# Mutations at the interface of a nanobody with a GIY-YIG nuclease family protein

The starting design was a 113-residue nanobody that sat across helices, a strand and an adjoining loop of its target, a GIY-YIG nuclease family protein from Candidatus Bathyarchaeota archaeon. All structures and effects on binding described here were computed, so they are plausible estimates and not measurements.

Target sequence: MKTMCVGIKSVKSVLSALEMISDIKGYYVLLIYMKANKQISVGKLGVKNFEKGYYVYTGSALGKGALSLGGRIRRHIRKQKTKKWHVDYLLSDENASVKAVVAGTAEQKMECKINKCLKEVFYAKISIMGFGSSDCTENCCSHLLFLGRTYKVVDRIISSLLREVNGDIYVLRFR

Starting design: QVQLVESGGGLVQPGRSLRLSCAASGYDFTYISMAWYRQAPGKQRELVASIQVGRPPKYADSVKGRFTISRDNGKNTVYLQMNSLKPEDTAVYYCNVARGRYWGQGTQVTVSS

This is the structural model for those sequences.
Amino acid sequence: MKTMCVGIKSVKSVLSALEMISDIKGYYVLLIYMKANKQISVGKLGVKNFEKGYYVYTGSALGKGALSLGGRIRRHIRKQKTKKWHVDYLLSDENASVKAVVAGTAEQKMECKINKCLKEVFYAKISIMGFGSSDCTENCCSHLLFLGRTYKVVDRIISSLLREVNGDIYVLRFR
Amino acid sequence: QVQLVESGGGLVQPGRSLRLSCAASGYDFTYISMAWYRQAPGKQRELVASIQVGRPPKYADSVKGRFTISRDNGKNTVYLQMNSLKPEDTAVYYCNVARGRYWGQGTQVTVSS
């Protein structure tokens, strides 16, 4: 029986843990919770309905500075920001919160492979076509997946990544 | 800051056993690989064994059946149980965490009559 790992054990403050992984190149999965149904304007995608429940968002972190793993995660967890990415519009809403980040090392883009894997594992639905996938060449309709109300999400993400990708897996839990 | 503290090395006679330990601190390394490497005089550092939760351990051919890698995630500690030691196992053994990212200072293992 898997437990929620990493939680309280030996993990330093969120800032310290984030600094450790800041320069790692690879991919990340955000676990996002919407605490209420809400319509949110998502840039050029227009006004979209977001249901209460869990979402996962998969991204890459192969760059430096703002595009590094640390830079992207810091951006995702802060509420006040200039909105550049589709996910910025969601995460700026007061009903949305990041519950965990699962990240891993990779020398090439893995976000599409991981997104497809997670869609299958969770039997996830695509609620917003084109969300976060404008650069995708693997025909992902969306890099944001709606999981509904489900449990052991972090453990299931980790198990999927252990099967699908090589490398170390870093887990950050919030609240 | 990540710190790795190895222990358990020493001088032993052939056929005997030693257990190496490496305590890692500074982060929760539960899903991060931990490994033992060794370097004998005049030779290149080589992988001995590696372990990562959710994946089968890996071993160098020269130690399969004699050495066992294990870990205690509650203590962020990786172990190497070395049985049936041979003189050719003589080396400095290094703890490695995160696939070459963090290294311990090494602990000497000498197998000699």

Residues are numbered sequentially along each chain, without an antibody numbering scheme. In CDR1, Y27 lay against target A17, M20 and Y170, and F29 against target M20. Y31 covered target I158, L162, I169 and V171, its backbone hydrogen-bonded to that of I169. I32 rested on target D168 and Y170, and S33 hydrogen-bonded to D168. In CDR2, Q52 and R55 bonded to the target backbone around G167. In CDR3, R99 and R101 formed salt bridges with target D168 and D23, respectively, while Y102 met target M20.

Each mutant was made from the best design up to that point, called the working design, and compared with it.

## S33H, R55T and A98Y

With S33H, R55T and A98Y, predicted affinity was far lower. S33 had bonded to target D168, R55 to the backbone of target L162, V165 and G167, and A98 had grazed target D168 and Y170. The mutant could not be placed reliably. Threonine may have lacked arginine's reach, or the new rings may have crowded D168.

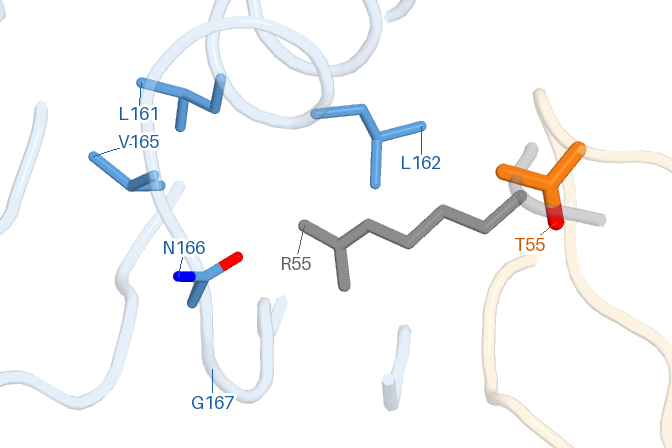
R55T near target L162, V165 and G167, with the old side chain gray, the new one orange and target residues blue. Throughout, dashed lines are the polar contacts of just the one model drawn; the text follows the consensus of the predictions, so the two can differ.

## D28P and I32P

The CDR1 mutations D28P and I32P were expected to hurt severely. D28 had made no lasting contact, whereas I32 had lain on target D168 and Y170. No dependable complex emerged. Proline restricts the backbone and removes its amide hydrogen, so either mutation could have distorted the loop.

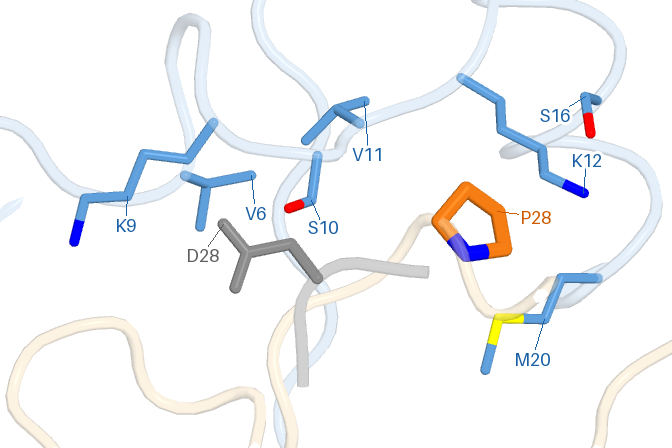
D28P, overlaid on the working design's pose, near target K9, K12 and S16.

## Y31L, R55Q and R101F

Combining Y31L, R55Q and R101F lowered predicted affinity sharply and left the binding mode uncertain. The mutant gave up the ring covering target I158, L162 and I169, the arginine bonding to the target loop, and the charge paired with target D23. Any of these losses might have been responsible.

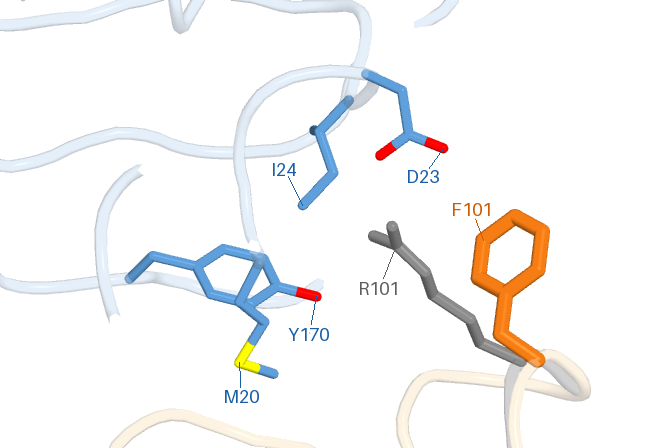
R101F, overlaid on the working design's pose, beside target M20, D23 and I24.

## I32W and Y102W

The mutant carrying I32W and Y102W had much lower predicted affinity. The original side chains had fitted against target D168 and Y170, and against target M20, respectively. Tryptophan was perhaps too bulky at one or both sites, although there was no trustworthy structure to confirm this.

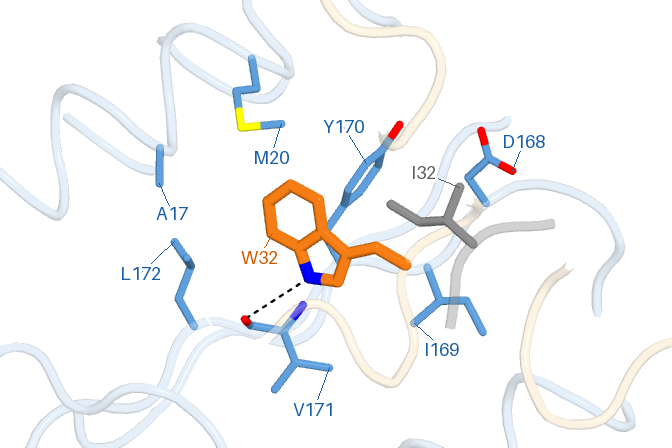
I32W among target M20, D168 and Y170.

## I32K, R55S and R99K

Together, I32K, R55S and R99K were expected to hurt greatly, and the nanobody had no well-defined position. K99 could in principle have kept the salt bridge to target D168. However, K32 put a charge where a hydrophobic side chain had met target Y170, and S55 was probably too short to reach the target backbone. The starting design remained the working design.

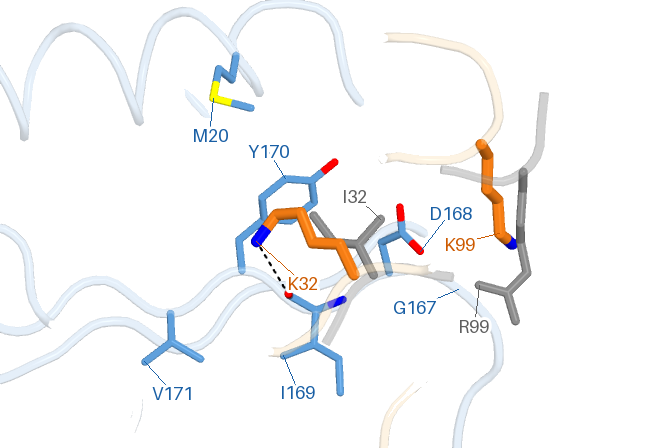
I32K and R99K near target G167, D168 and Y170.

## Q52F

Q52F, in CDR2, gave higher predicted affinity. Glutamine had hydrogen-bonded to the backbone of target G167, whereas phenylalanine lay across target L162, G167 and D168. Binder R55 lost its packing against target L162 and its bonds to V165 and G167, so the surface covered by the ring apparently outweighed those interactions. This mutant became the working design.

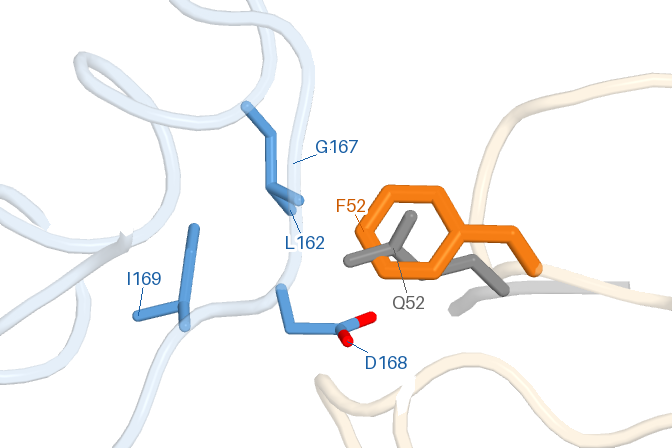
Q52F beside target L162, G167 and D168.

## F52L

Predicted affinity was lower with F52L. Leucine touched only target G167, giving up L162 and D168. Binder R55 regained its bond to target V165, but binder Y27 and R99 lost their packing on target L172 and G167, respectively. A broad, flat ring seemed to suit this patch better than a smaller branched chain, and F52 was kept.

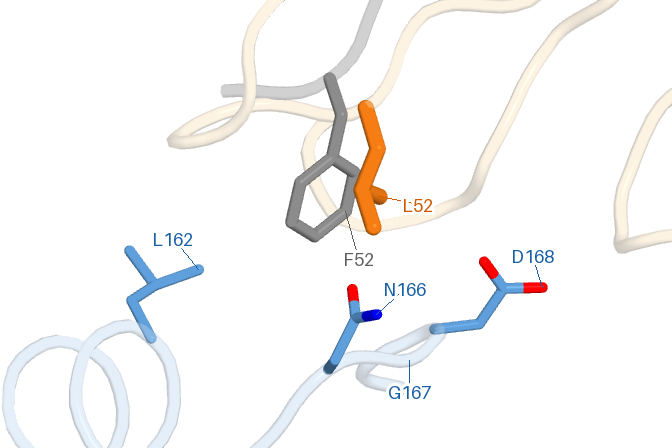
F52L near target L162, G167 and D168.

## S33A

S33A left predicted affinity essentially unchanged. In the working design, this CDR1 residue bonded to target D168 only through its backbone, which alanine did equally, probably explaining the tolerance. Binder Y31 gained contact with target V171, while binder F52 lost contact with target D168. The mutation was not retained.

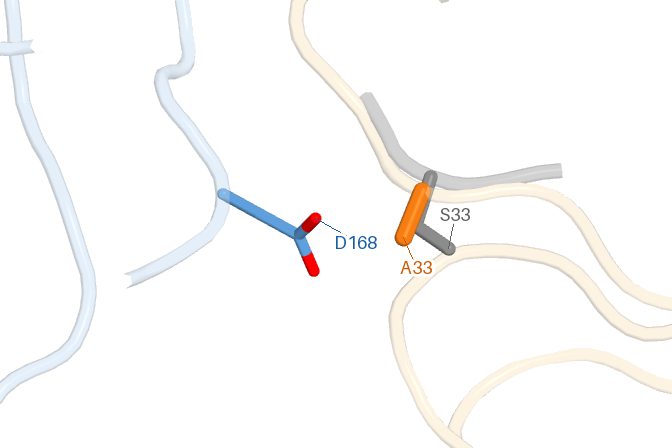
S33A beside target D168.

## Y27F, D28N and Y102I

The combination of Y27F, D28N and Y102I was expected to make little difference. F27 kept the ring contacts with target A17, M20, Y170 and L172, but lacked the hydroxyl that had bonded to the V171 backbone. N28 only brushed target V171, and I102 still touched target M20 without bonding to its backbone. Elsewhere, binder Q1 gained a backbone bond to target S16, F52 left target D168, and R55 lost its bond to target L162. The preserved nonpolar contacts may have sufficed, and the working design stayed as it was.

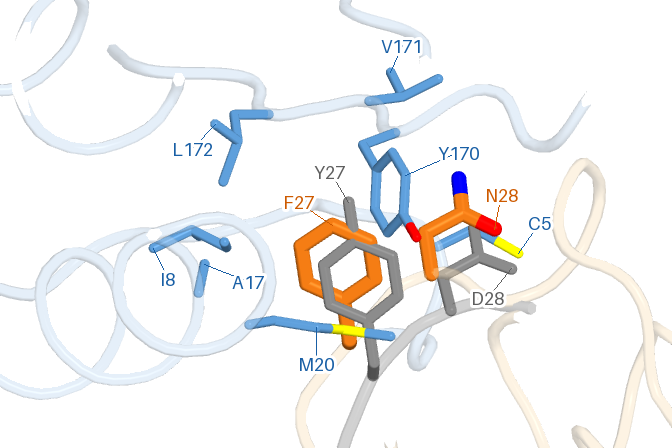
Y27F and D28N near target A17, M20, Y170 and V171.

## Y31E

Y31E alone made predicted affinity far lower, and no convincing complex was found. Tyrosine had covered the hydrophobic target residues I158, L162 and I169. Glutamate would offer less nonpolar surface and bring a charge that is costly to bury, a likely reason for the loss.

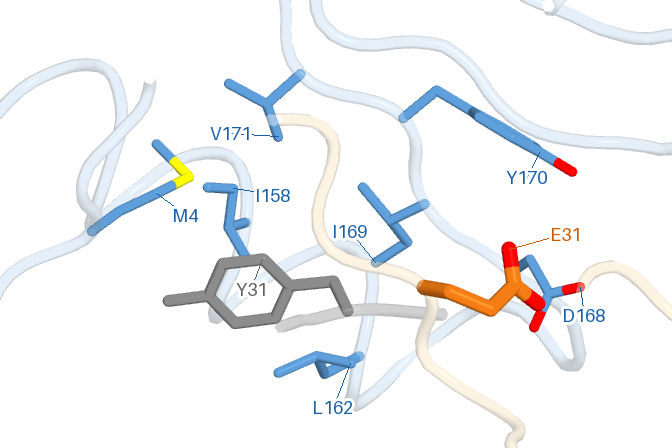
Y31E, overlaid on the working design's pose, facing target I158, L162 and I169.

## I32L, S33R and A98F

I32L, S33R and A98F were jointly expected to hurt badly. All the original residues had lain next to target D168, with I32 and A98 also near target Y170. Larger side chains at binder positions 33 and 98 might have overfilled this space, but the mutant's placement was too uncertain to tell.

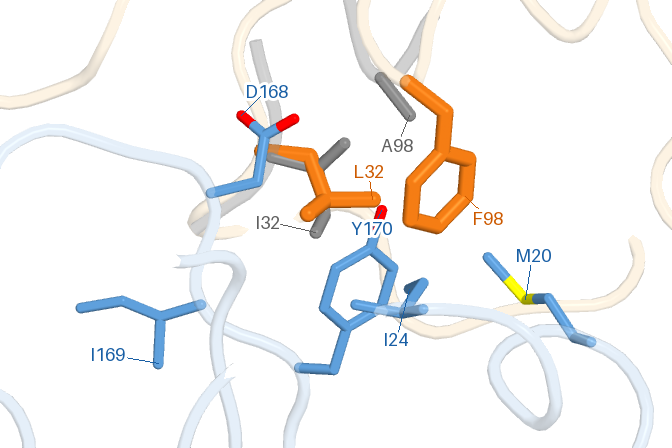
I32L and A98F, overlaid on the working design's pose, near target M20, D168 and Y170.

## Y27F, S33T and P56S

With Y27F, S33T and P56S, predicted affinity was higher. T33 kept the backbone bond to target D168 and added a side-chain bond to it. F27 retained its packing but lost the bond to target V171, and S56 in CDR2, like the proline before it, made no persistent contact. Binder F52 and R99 lost their packing on target D168 and G167, respectively. The threonine bond was a plausible source of the gain, though it was not tested alone. All three mutations were carried forward.

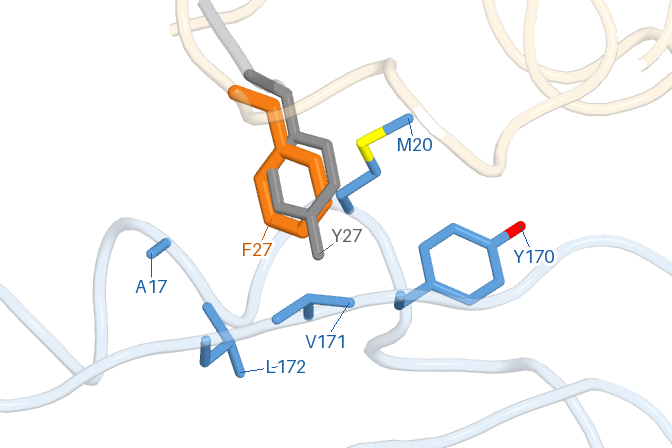
Y27F among target A17, M20, Y170 and L172.

## F27Y and R99N

The reversion F27Y, together with R99N, was expected to help. Y27 bonded again to the backbone of target V171 and lay on S16, A17 and M20, leaving Y170 and L172. N99 gave up the salt bridge and only skimmed target D168. Binder G26 gained a backbone bond to target S16, F52 gained contact with target G167, and R101 moved from target I24 to E19. A closer fit along the helix may have compensated for the salt bridge, but neither mutation could be credited separately. Both entered the working design.

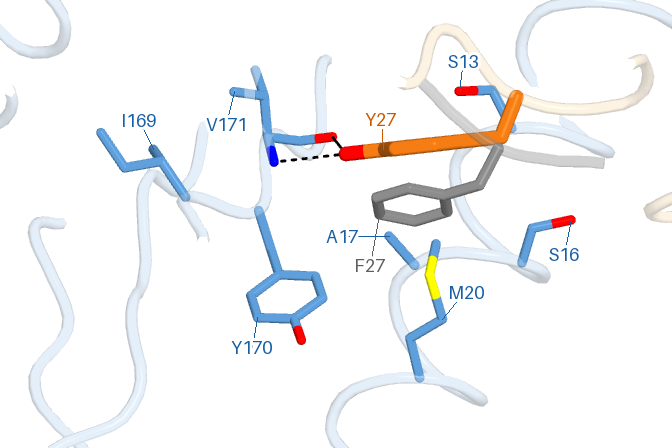
F27Y near target S16, A17, M20 and V171.

## Y31L, R55V and Y102E

Introducing Y31L, R55V and Y102E gave much lower predicted affinity, with no reliable arrangement of the chains. Leucine removed the ring from target I158, L162 and I169, and valine could not reproduce arginine's bonds to the backbone of target L162 and V165. E102 might also have repelled target E19, to which the tyrosine had hydrogen-bonded.

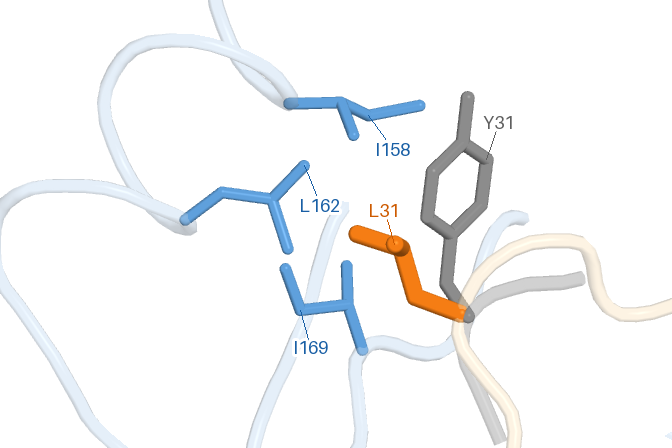
Y31L, overlaid on the working design's pose, facing target I158, L162 and I169.

## R55E, A98V and R101K

R55E, A98V and R101K were expected to hurt substantially, and the new contacts could not be established. Glutamate cannot donate hydrogen bonds as R55 had presumably done to the target backbone. In CDR3, A98 had rested on target M20 and R101 had engaged target E19 and M20, so even these milder substitutions may have disturbed the fit.

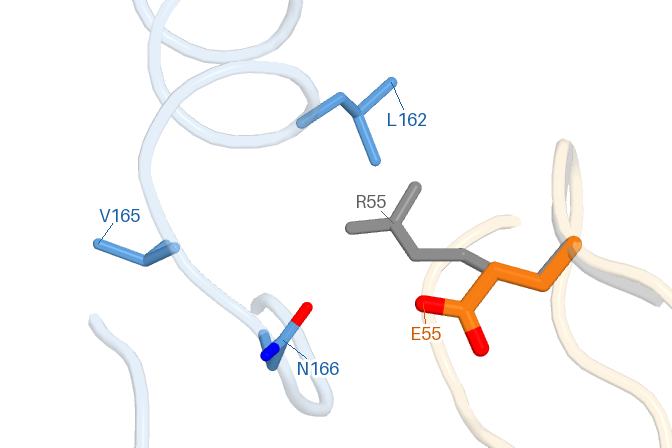
R55E, overlaid on the working design's pose, beside target L162, V165 and N166.

## F29L, T33R and Y102D

After F29L, T33R and Y102D, predicted affinity fell steeply and the binding mode was unresolved. The mutations removed aromatic rings from target M20 and replaced the small hydroxyl partner of target D168 with a long side chain. Repulsion between binder D102 and target E19 was another possible cause.

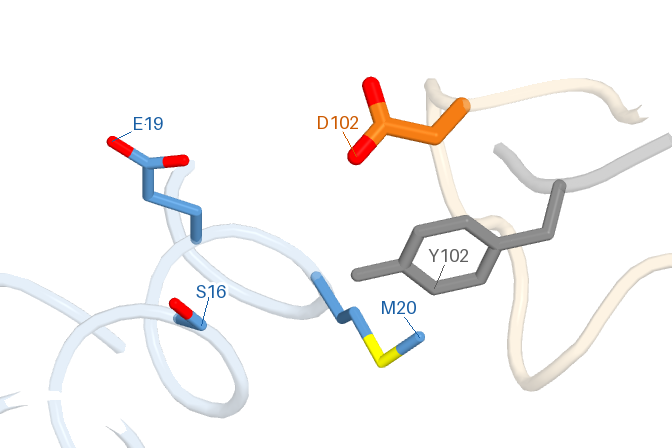
Y102D near target S16, E19 and M20.

## R101V and Y102W

The CDR3 pair R101V and Y102W had far lower predicted affinity than the working design. Both original residues had hydrogen-bonded to target E19 and lain against E19 and M20. No credible complex was obtained, but valine's shortness or tryptophan's bulk could have spoiled this fit to the helix.

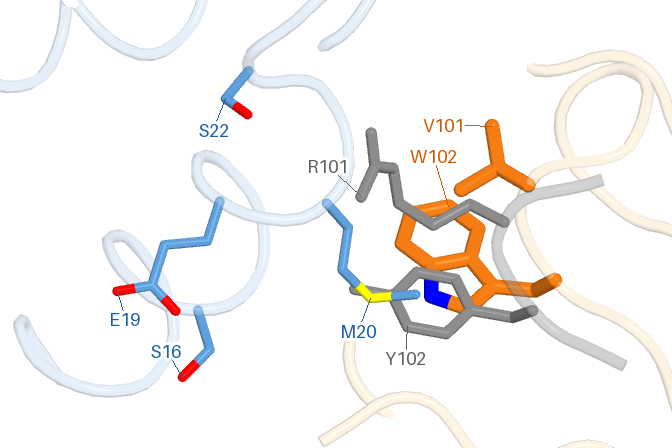
R101V and Y102W beside target E19, M20 and S22.

## F52Y and A98F

F52Y with A98F was expected to hurt severely, and the mutant's orientation was uncertain. F52 had covered target L162 and G167, where an added hydroxyl might have lacked a partner. A98 already touched target M20, so there may have been little room for a ring. Neither mutation was kept.

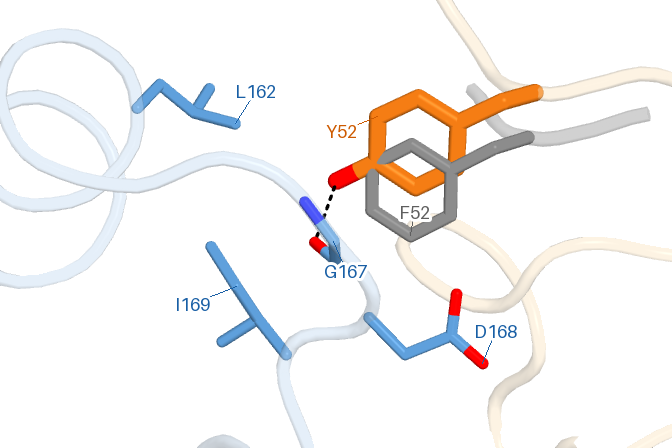
F52Y near target L162, G167 and D168.

## The design carrying S33T, Q52F, P56S and R99N

The best design overall came from the F27Y and R99N mutant, and differed from the start by S33T, Q52F, P56S and R99N. Its predicted affinity was far higher than that of the starting design, and its interface was modelled with confidence.

Final design: QVQLVESGGGLVQPGRSLRLSCAASGYDFTYITMAWYRQAPGKQRELVASIFVGRSPKYADSVKGRFTISRDNGKNTVYLQMNSLKPEDTAVYYCNVANGRYWGQGTQVTVSS

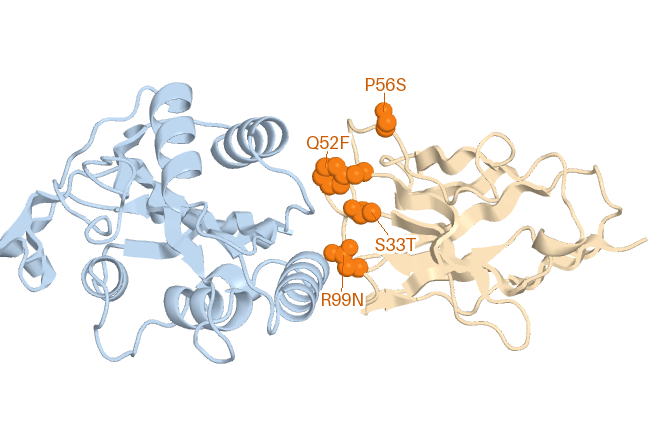
The final complex, with the target pale blue, the binder pale orange and the side chains that differ from the start as orange spheres.

## What the predictions favored against this target

The clearest preference was for aromatic binder residues around target L162. Y31 covered the hydrophobic patch that L162 formed with I158 and I169, and F52 extended the coverage to target G167. Single mutations supported both: predicted affinity fell greatly with glutamate at 31, and was higher with phenylalanine at 52 than with glutamine or leucine.

Around target D168, the predictions favored keeping binder I32 and a small residue at 33, with threonine offering a side-chain hydrogen bond. The salt bridge from binder position 99 appeared dispensable. Around target M20, the best design placed Y27, F29, a small A98, R101 and Y102, although phenylalanine at 27 and isoleucine at 102 were tolerated in combination. Binder R55 supplied a long hydrogen-bond donor to the target backbone.

The predictions argued against charge at binder position 31 and, less certainly, against bulk at 33 or 98, acidic residues at 102, prolines in CDR1, and replacement of I32, R55 or R101. These latter changes were only tested alongside other mutations, so their individual costs remained unknown.